Designing a minibinder against a Mucorales thioredoxin domain-containing protein

The target is a thioredoxin domain-containing protein from Mucorales, possibly a single domain of it: MVQKNDEWLIDFYADWCGYCQRFESTFYEAERQLQLSSYKHVQVGVVNVDTNPGLAARFFISRLPTVIHVKNHEGKGK

The starting binder is: SQYDLLRIILKPFGISDEDIDKLIEKFEEDPEEFAEYGLNIEKEKIGNFIVYIFRDEDGDIFLRIEILQ

The predicted pose of the binder on its target:
């Protein structure tokens, strides 16, 4: 498959997580830097682990906040 | 390079270029500490962060950052 890769930077958080709130501006600064660079194709998102427990489990989220950079390749389906 | 992307992501975290250089150097010097399925995994505590670098079978590098409370 020659599909363009979906490339993501994801911040996993929860509403009860005070450090997550303090971290939010840092995460969006990383997004801003990516948009100013040759990596503006990297998609940026946030995942609430309480409303998305399956996704949090899939990425083995054990601490909050956790930031993950991932690429999807052929056959991964992620 | 893929390391340029890591620097762009990590710099807003307040992680210095020196610490990033050390992490990359360690990652490239110690490839035998790999996980199952051909992944190379290195992790380093930098300040209040634990930074993980993974390399898959295609040579792509992934990043995981956990913030210590």
């Amino acid at each position: 498959m020659v599909q363009k890769n979906d490339e993501w930077l994801i911040d996993f958080y929860a509403d009860w997580c005070g450090y997550c709130q303090r971290f939010e501006s840092t995460f969006y600064e990383a997004e801003r830097q990516l948009q100013l660079s040759s990596y503006k194709h990297v998609q940026v998102g946030v995942v609430n682990v309480d409303t998305n427990p399956g996704l949090a489990a899939r990425f083995f989220i054990s601490r909050l906040p956790t930031v993950i950079h991932v690429k999807n390749h052929e056959g991964k389906g992620k | 390079s893929q390391y340029d992307l890591l620097r762009i992501i990590l710099k807003p975290f307040g992680i210095s270029d020196e610490d990033i250089d050390k992490l990359i150097e360690k990652f490239e010097e110690d490839p035998e500490e790999f996980a199952e399925y051909g992944l190379n995994i290195e992790k380093e505590k930098i300040g209040n962060f634990i930074v993980y670098i993974f390399r898959d079978e295609d040579g792509d590098i992934f990043l995981r950052i956990e913030i210590l409370q």

All structures and effects on binding described here are predicted by computation, not measured.

Q: What does Q69H do in the loop that ends the binder?

A: Computed binding holds level, so the starting design remains the running best. Like the glutamine, the histidine rests against target Tyr19. It adds a hydrogen bond to the backbone of target Leu64, while binder Asp56 loses a salt bridge to target Lys76.

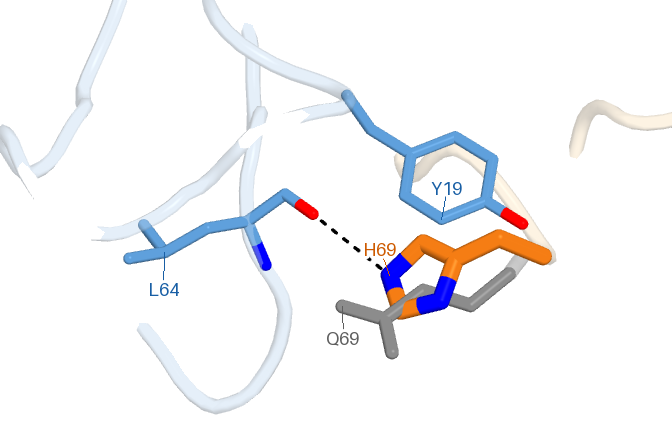
Q69H beside target Tyr19 and Leu64, with the old side chain gray, the new one orange and target residues blue. These views use one predicted model apiece and draw its polar contacts as dashes; the text counts only contacts that most of the models share.

Q: How does L63S, in the binder's third strand, fare?

A: It is predicted to boost binding and becomes the running best. Leucine and serine make the same backbone hydrogen bond with target His69. Binder Phe62 now also touches that histidine, but polar links to target Tyr39 and Lys76 disappear, so the contacts do not clearly explain the gain.

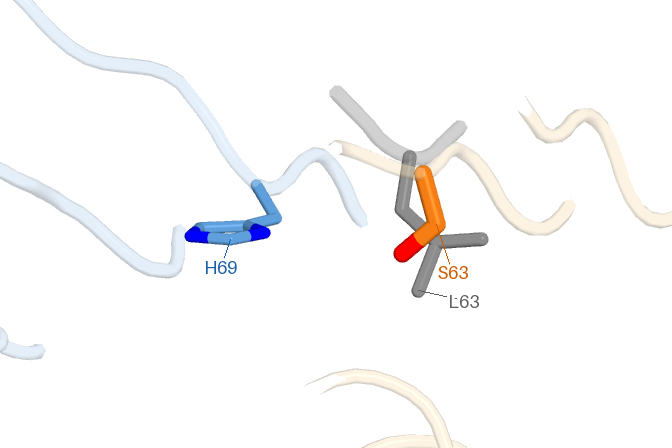
L63S next to target His69.

Q: What follows from D56N/F62Y, in the second and third strands?

A: Computed binding goes down, and neither edit is kept. Binder Tyr62 retains the contacts with target His69, Val70 and Lys71 and adds a hydrogen bond to the lysine's backbone. Position 56 has no stable contact before or after, leaving the decline unexplained.

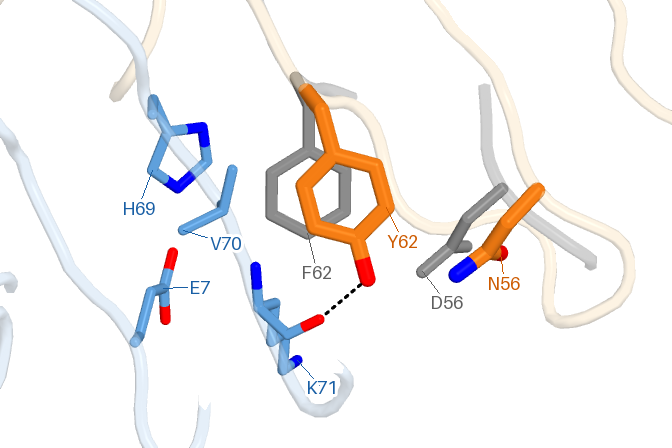
D56N/F62Y with target Glu7, His69, Val70 and Lys71.

Q: How does the third-strand pair I61E/L68I compare?

A: It is a far poorer predicted binder and is dropped. Both positions only graze the target, yet binder Asp60 loses its salt bridge to target Lys71, and binder Phe62 leaves target His69 and Val70. A new charge at 61 may unsettle this stretch, though neither edit is isolated.

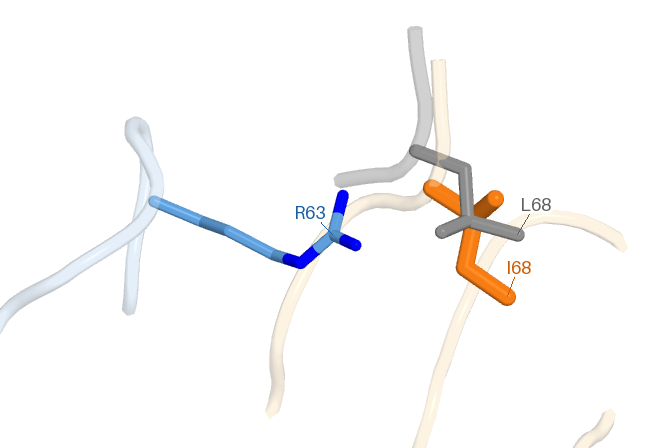
L68I near target Arg63.

Q: What happens with I9V in the first helix?

A: The variant is predicted to bind worse, so Ile9 stays. Isoleucine reaches target Leu9 and His69, whereas valine, one carbon smaller, reaches only Leu9. The extra reach probably helps fill the space between helix and target.

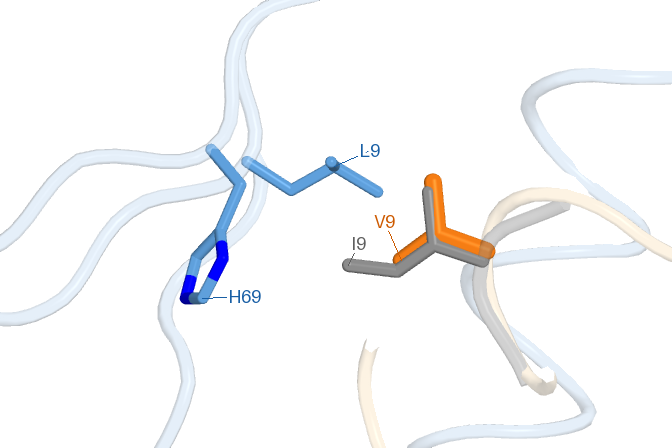
I9V with target Leu9 and His69.

Q: What is the effect of D4N/R64Y, in the first helix and third strand?

A: Computed binding falls sharply, and the pair is discarded. Binder Asn4 still touches target Tyr39. Binder Arg64 hydrogen-bonds to the backbone of target Phe59 and Phe60 and lies against Thr66 and Ile68; tyrosine keeps only Ile68. Losing arginine's long reach and multiple hydrogen-bond donors is the likelier cause, but the edits are not separated.

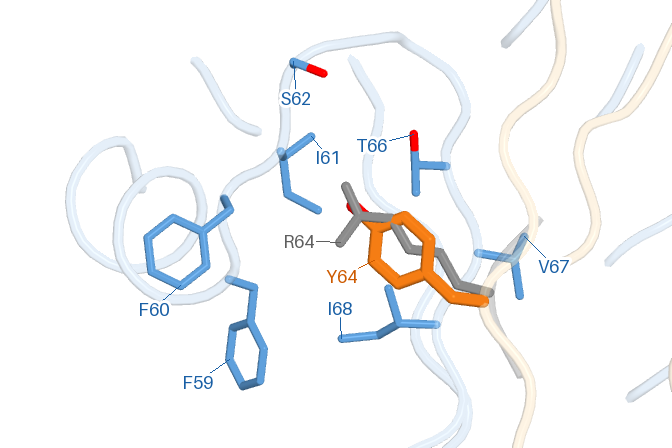
R64Y among target Phe59, Phe60, Thr66 and Ile68.

Q: Where does D56E/S63N, in the second and third strands, lead?

A: It is inferior by the score and is not kept. Binder Glu56 merely brushes target His73, and binder Asn63 preserves the backbone bond to target His69. Target Val67 trades a contact with binder Phe13 for one with Ile65, but no clear cause emerges.

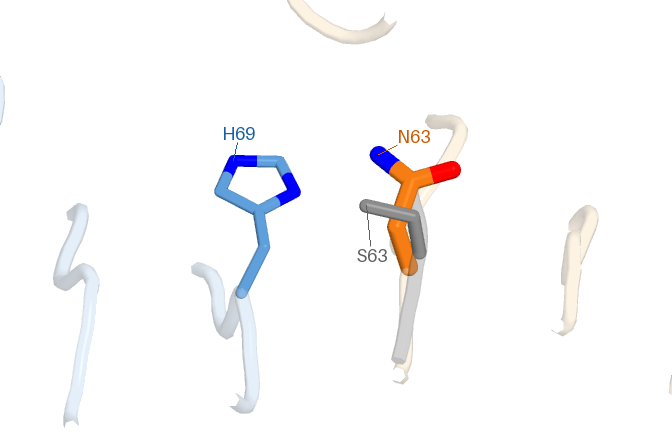
S63N beside target His69.

Q: What does L5F do in the first helix?

A: It is predicted to diminish binding, so Leu5 remains. The ring keeps leucine's contacts with target Tyr39, Val42 and His69 and adds Leu34. However, binder Ile9 shifts from target His69 to Leu34, suggesting that the ring displaces its neighbor.

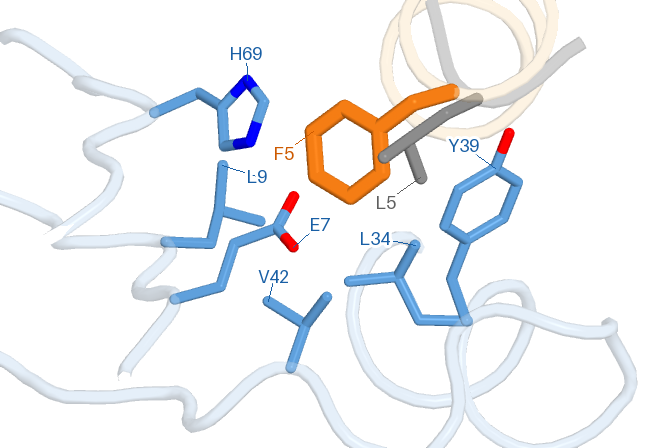
L5F among target Leu34, Tyr39, Val42 and His69.

Q: How does P12Q/S63Y, in the first helix and third strand, turn out?

A: Predicted binding is about the same, and the running best stands. Binder Gln12 meets target Glu29 and Ala30 as proline does, while binder Tyr63 adds packing to the backbone bond with target His69. Binder Ile8, Ile9 and Phe13 each lose contact with a target partner, possibly offsetting the gains.

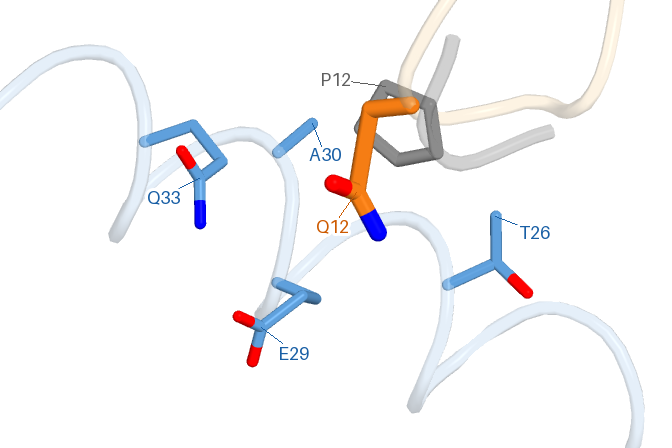
P12Q with target Thr26, Glu29, Ala30 and Gln33.

Q: What comes of I67V/Q69H, in the third strand and the loop after it?

A: Computed binding goes up, and both edits join L63S in the running best. Binder Val67 stays against target Phe23 and Pro65 and gains a backbone hydrogen bond with the proline. Binder His69 sits more closely on target Tyr19 and bonds to the Leu64 backbone. Q69H alone is neutral in the starting design, so the gain may need valine or the combination.

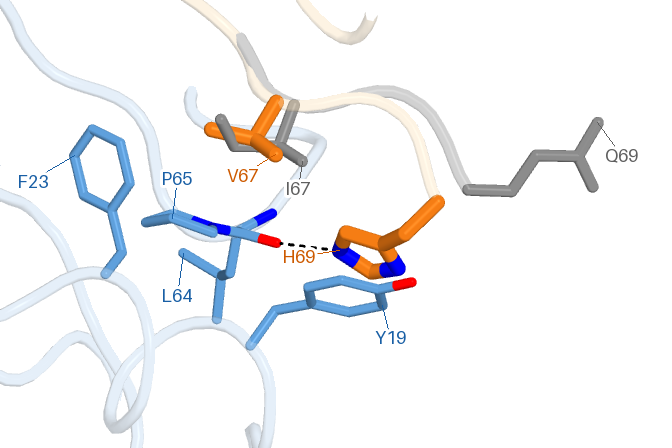
I67V/Q69H with target Tyr19, Phe23, Leu64 and Pro65.

Q: How does F13N/E66D, in the first helix and third strand, compare?

A: It is predicted to bind far worse and is set aside. Binder Phe13 covers target Phe23, Thr26 and Val67, whereas asparagine offers only a hydrogen bond to Thr26. The shorter Asp66 keeps target Arg63 but loses Thr66. Uncovering a largely nonpolar patch is probably costly, though either edit may contribute.

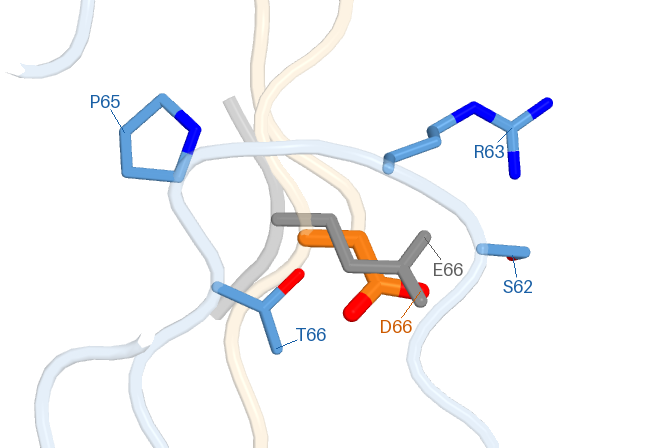
E66D near target Arg63 and Thr66.

Q: What does D4T change in the first helix?

A: Computed binding is essentially unchanged, and Asp4 stays. Both side chains lean on target Tyr39, so this contact does not seem to need a negative charge.

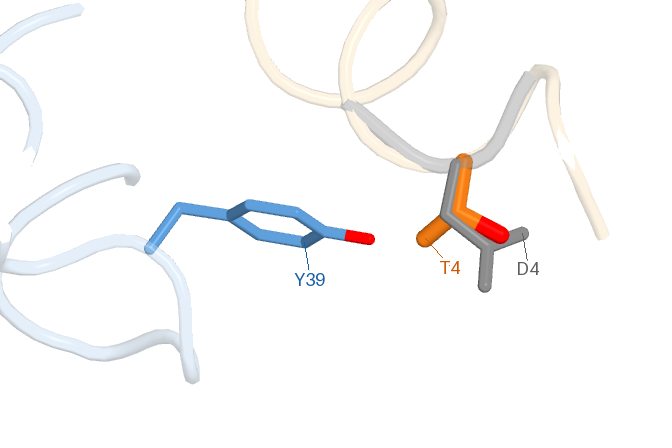
D4T next to target Tyr39.

Q: What results from V51I/F62L, in the second and third strands?

A: This variant is superior by the score and becomes the running best. Position 51 has no lasting target contact in either form. Binder Leu62 keeps target His69 and Val70 but gives up the ring's contacts with Glu7 and Lys71. A smaller nonpolar group may fit better near those charged residues, or Ile51 may help the binder's own fold; the contacts cannot decide.

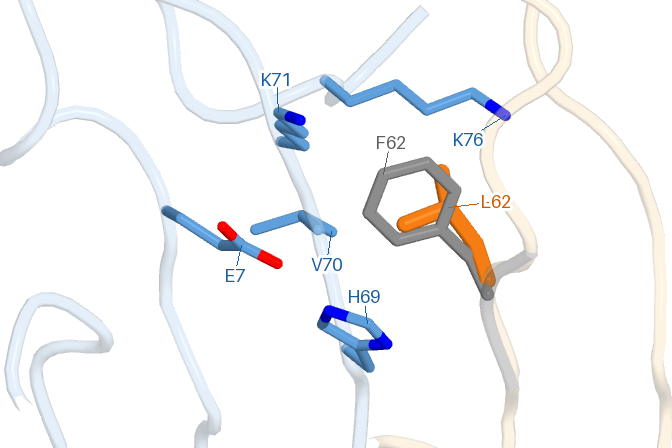
F62L with target Glu7, His69, Val70 and Lys71.

Q: How does F54H, in the second strand, fare?

A: It makes no appreciable difference to predicted binding and is not adopted. Neither ring holds a consistent contact with the target, which fits that result.

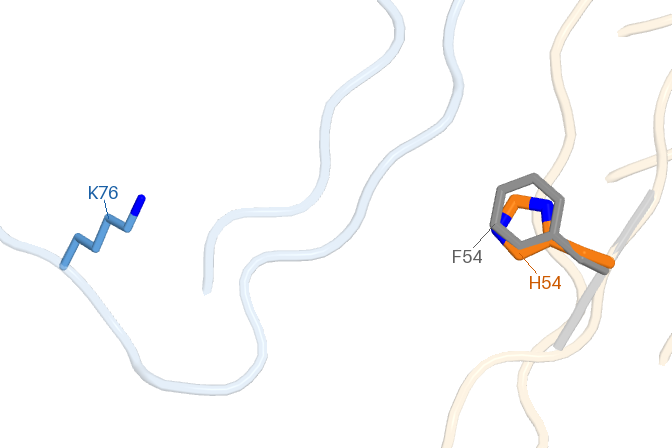
F54H shown with target Lys76.

Q: What happens with I9K/F49A, in the first helix and second strand?

A: The pair is predicted to diminish binding greatly and is dropped. The variant cannot be placed reliably on the target, so its contacts are unknown. Lysine brings a charge where binder Ile9 meets target Leu9 and His69. Binder Phe49 only skims target Phe23, but its ring may support the fold, so either edit could be responsible.

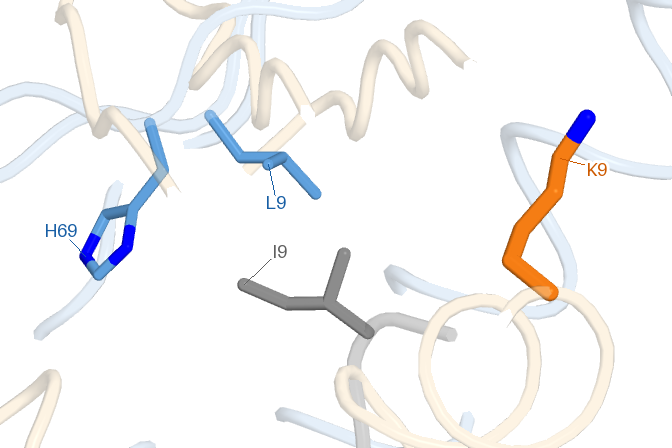
I9K laid onto the earlier design's pose, beside target Leu9 and His69.

Q: What is the effect of L5F/I65V, in the first helix and third strand?

A: Computed binding stays about level, and the running best is retained. Binder Phe5 adds target Leu9, Leu34 and Val42 to leucine's contacts, while binder Ile9 again leaves target His69. Binder Val65 keeps the backbone bond with target Val67 but loses the packing against it. Gains and losses may cancel.

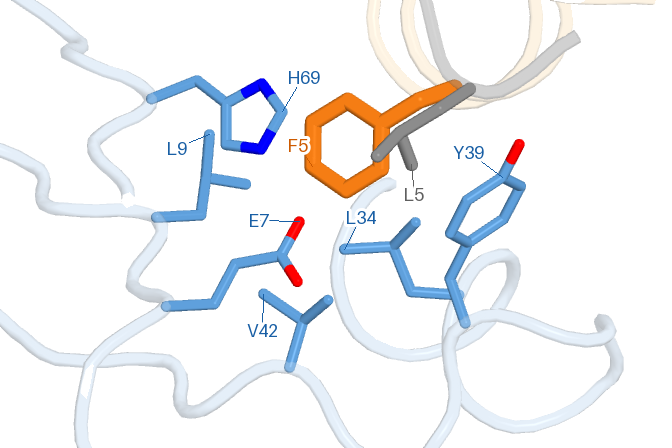
L5F among target Leu9, Leu34, Tyr39, Val42 and His69.

The overall best carries V51I/F62L/L63S/I67V/Q69H and is a far better predicted binder than the start, with a confidently modelled interface: SQYDLLRIILKPFGISDEDIDKLIEKFEEDPEEFAEYGLNIEKEKIGNFIIYIFRDEDGDILSRIEVLH

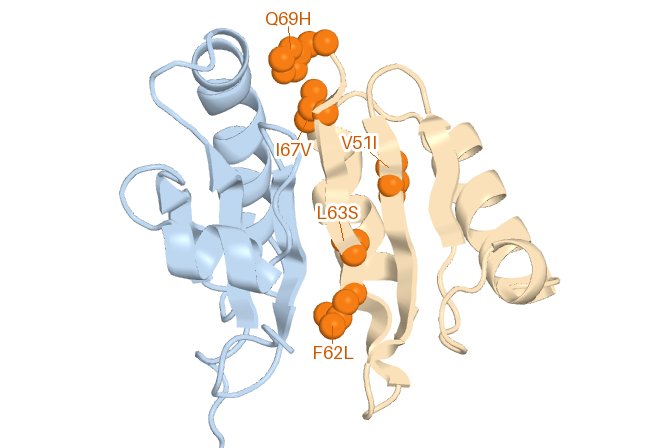
The final complex, with the target pale blue, the binder pale orange and side chains that differ from the start as orange spheres.

The predictions favor a binder whose third strand pairs with the target, through backbone bonds from positions 63, 65 and 67 to target His69, Val67 and Pro65. Along that strand they favor serine over leucine at 63, arginine at 64 to reach the target backbone, and acidic residues at 60 and 66 opposite target Lys71 and Arg63. The modest nonpolar side chains of binder Leu62 and Val67, and binder His69 against target Tyr19, also suit, though each is adopted as part of a pair.

On the binder's first helix, the predictions favor nonpolar side chains: Leu5 and Ile8 against target Tyr39, Ile9 spanning target Leu9 and His69, and Phe13 over target Phe23 and Val67. They argue against shortening Ile9 and show no benefit from enlarging Leu5. Less certainly, since the evidence comes from paired edits, they warn against a charge at binder position 9 or 61, a small polar residue at 13, and giving up Arg64.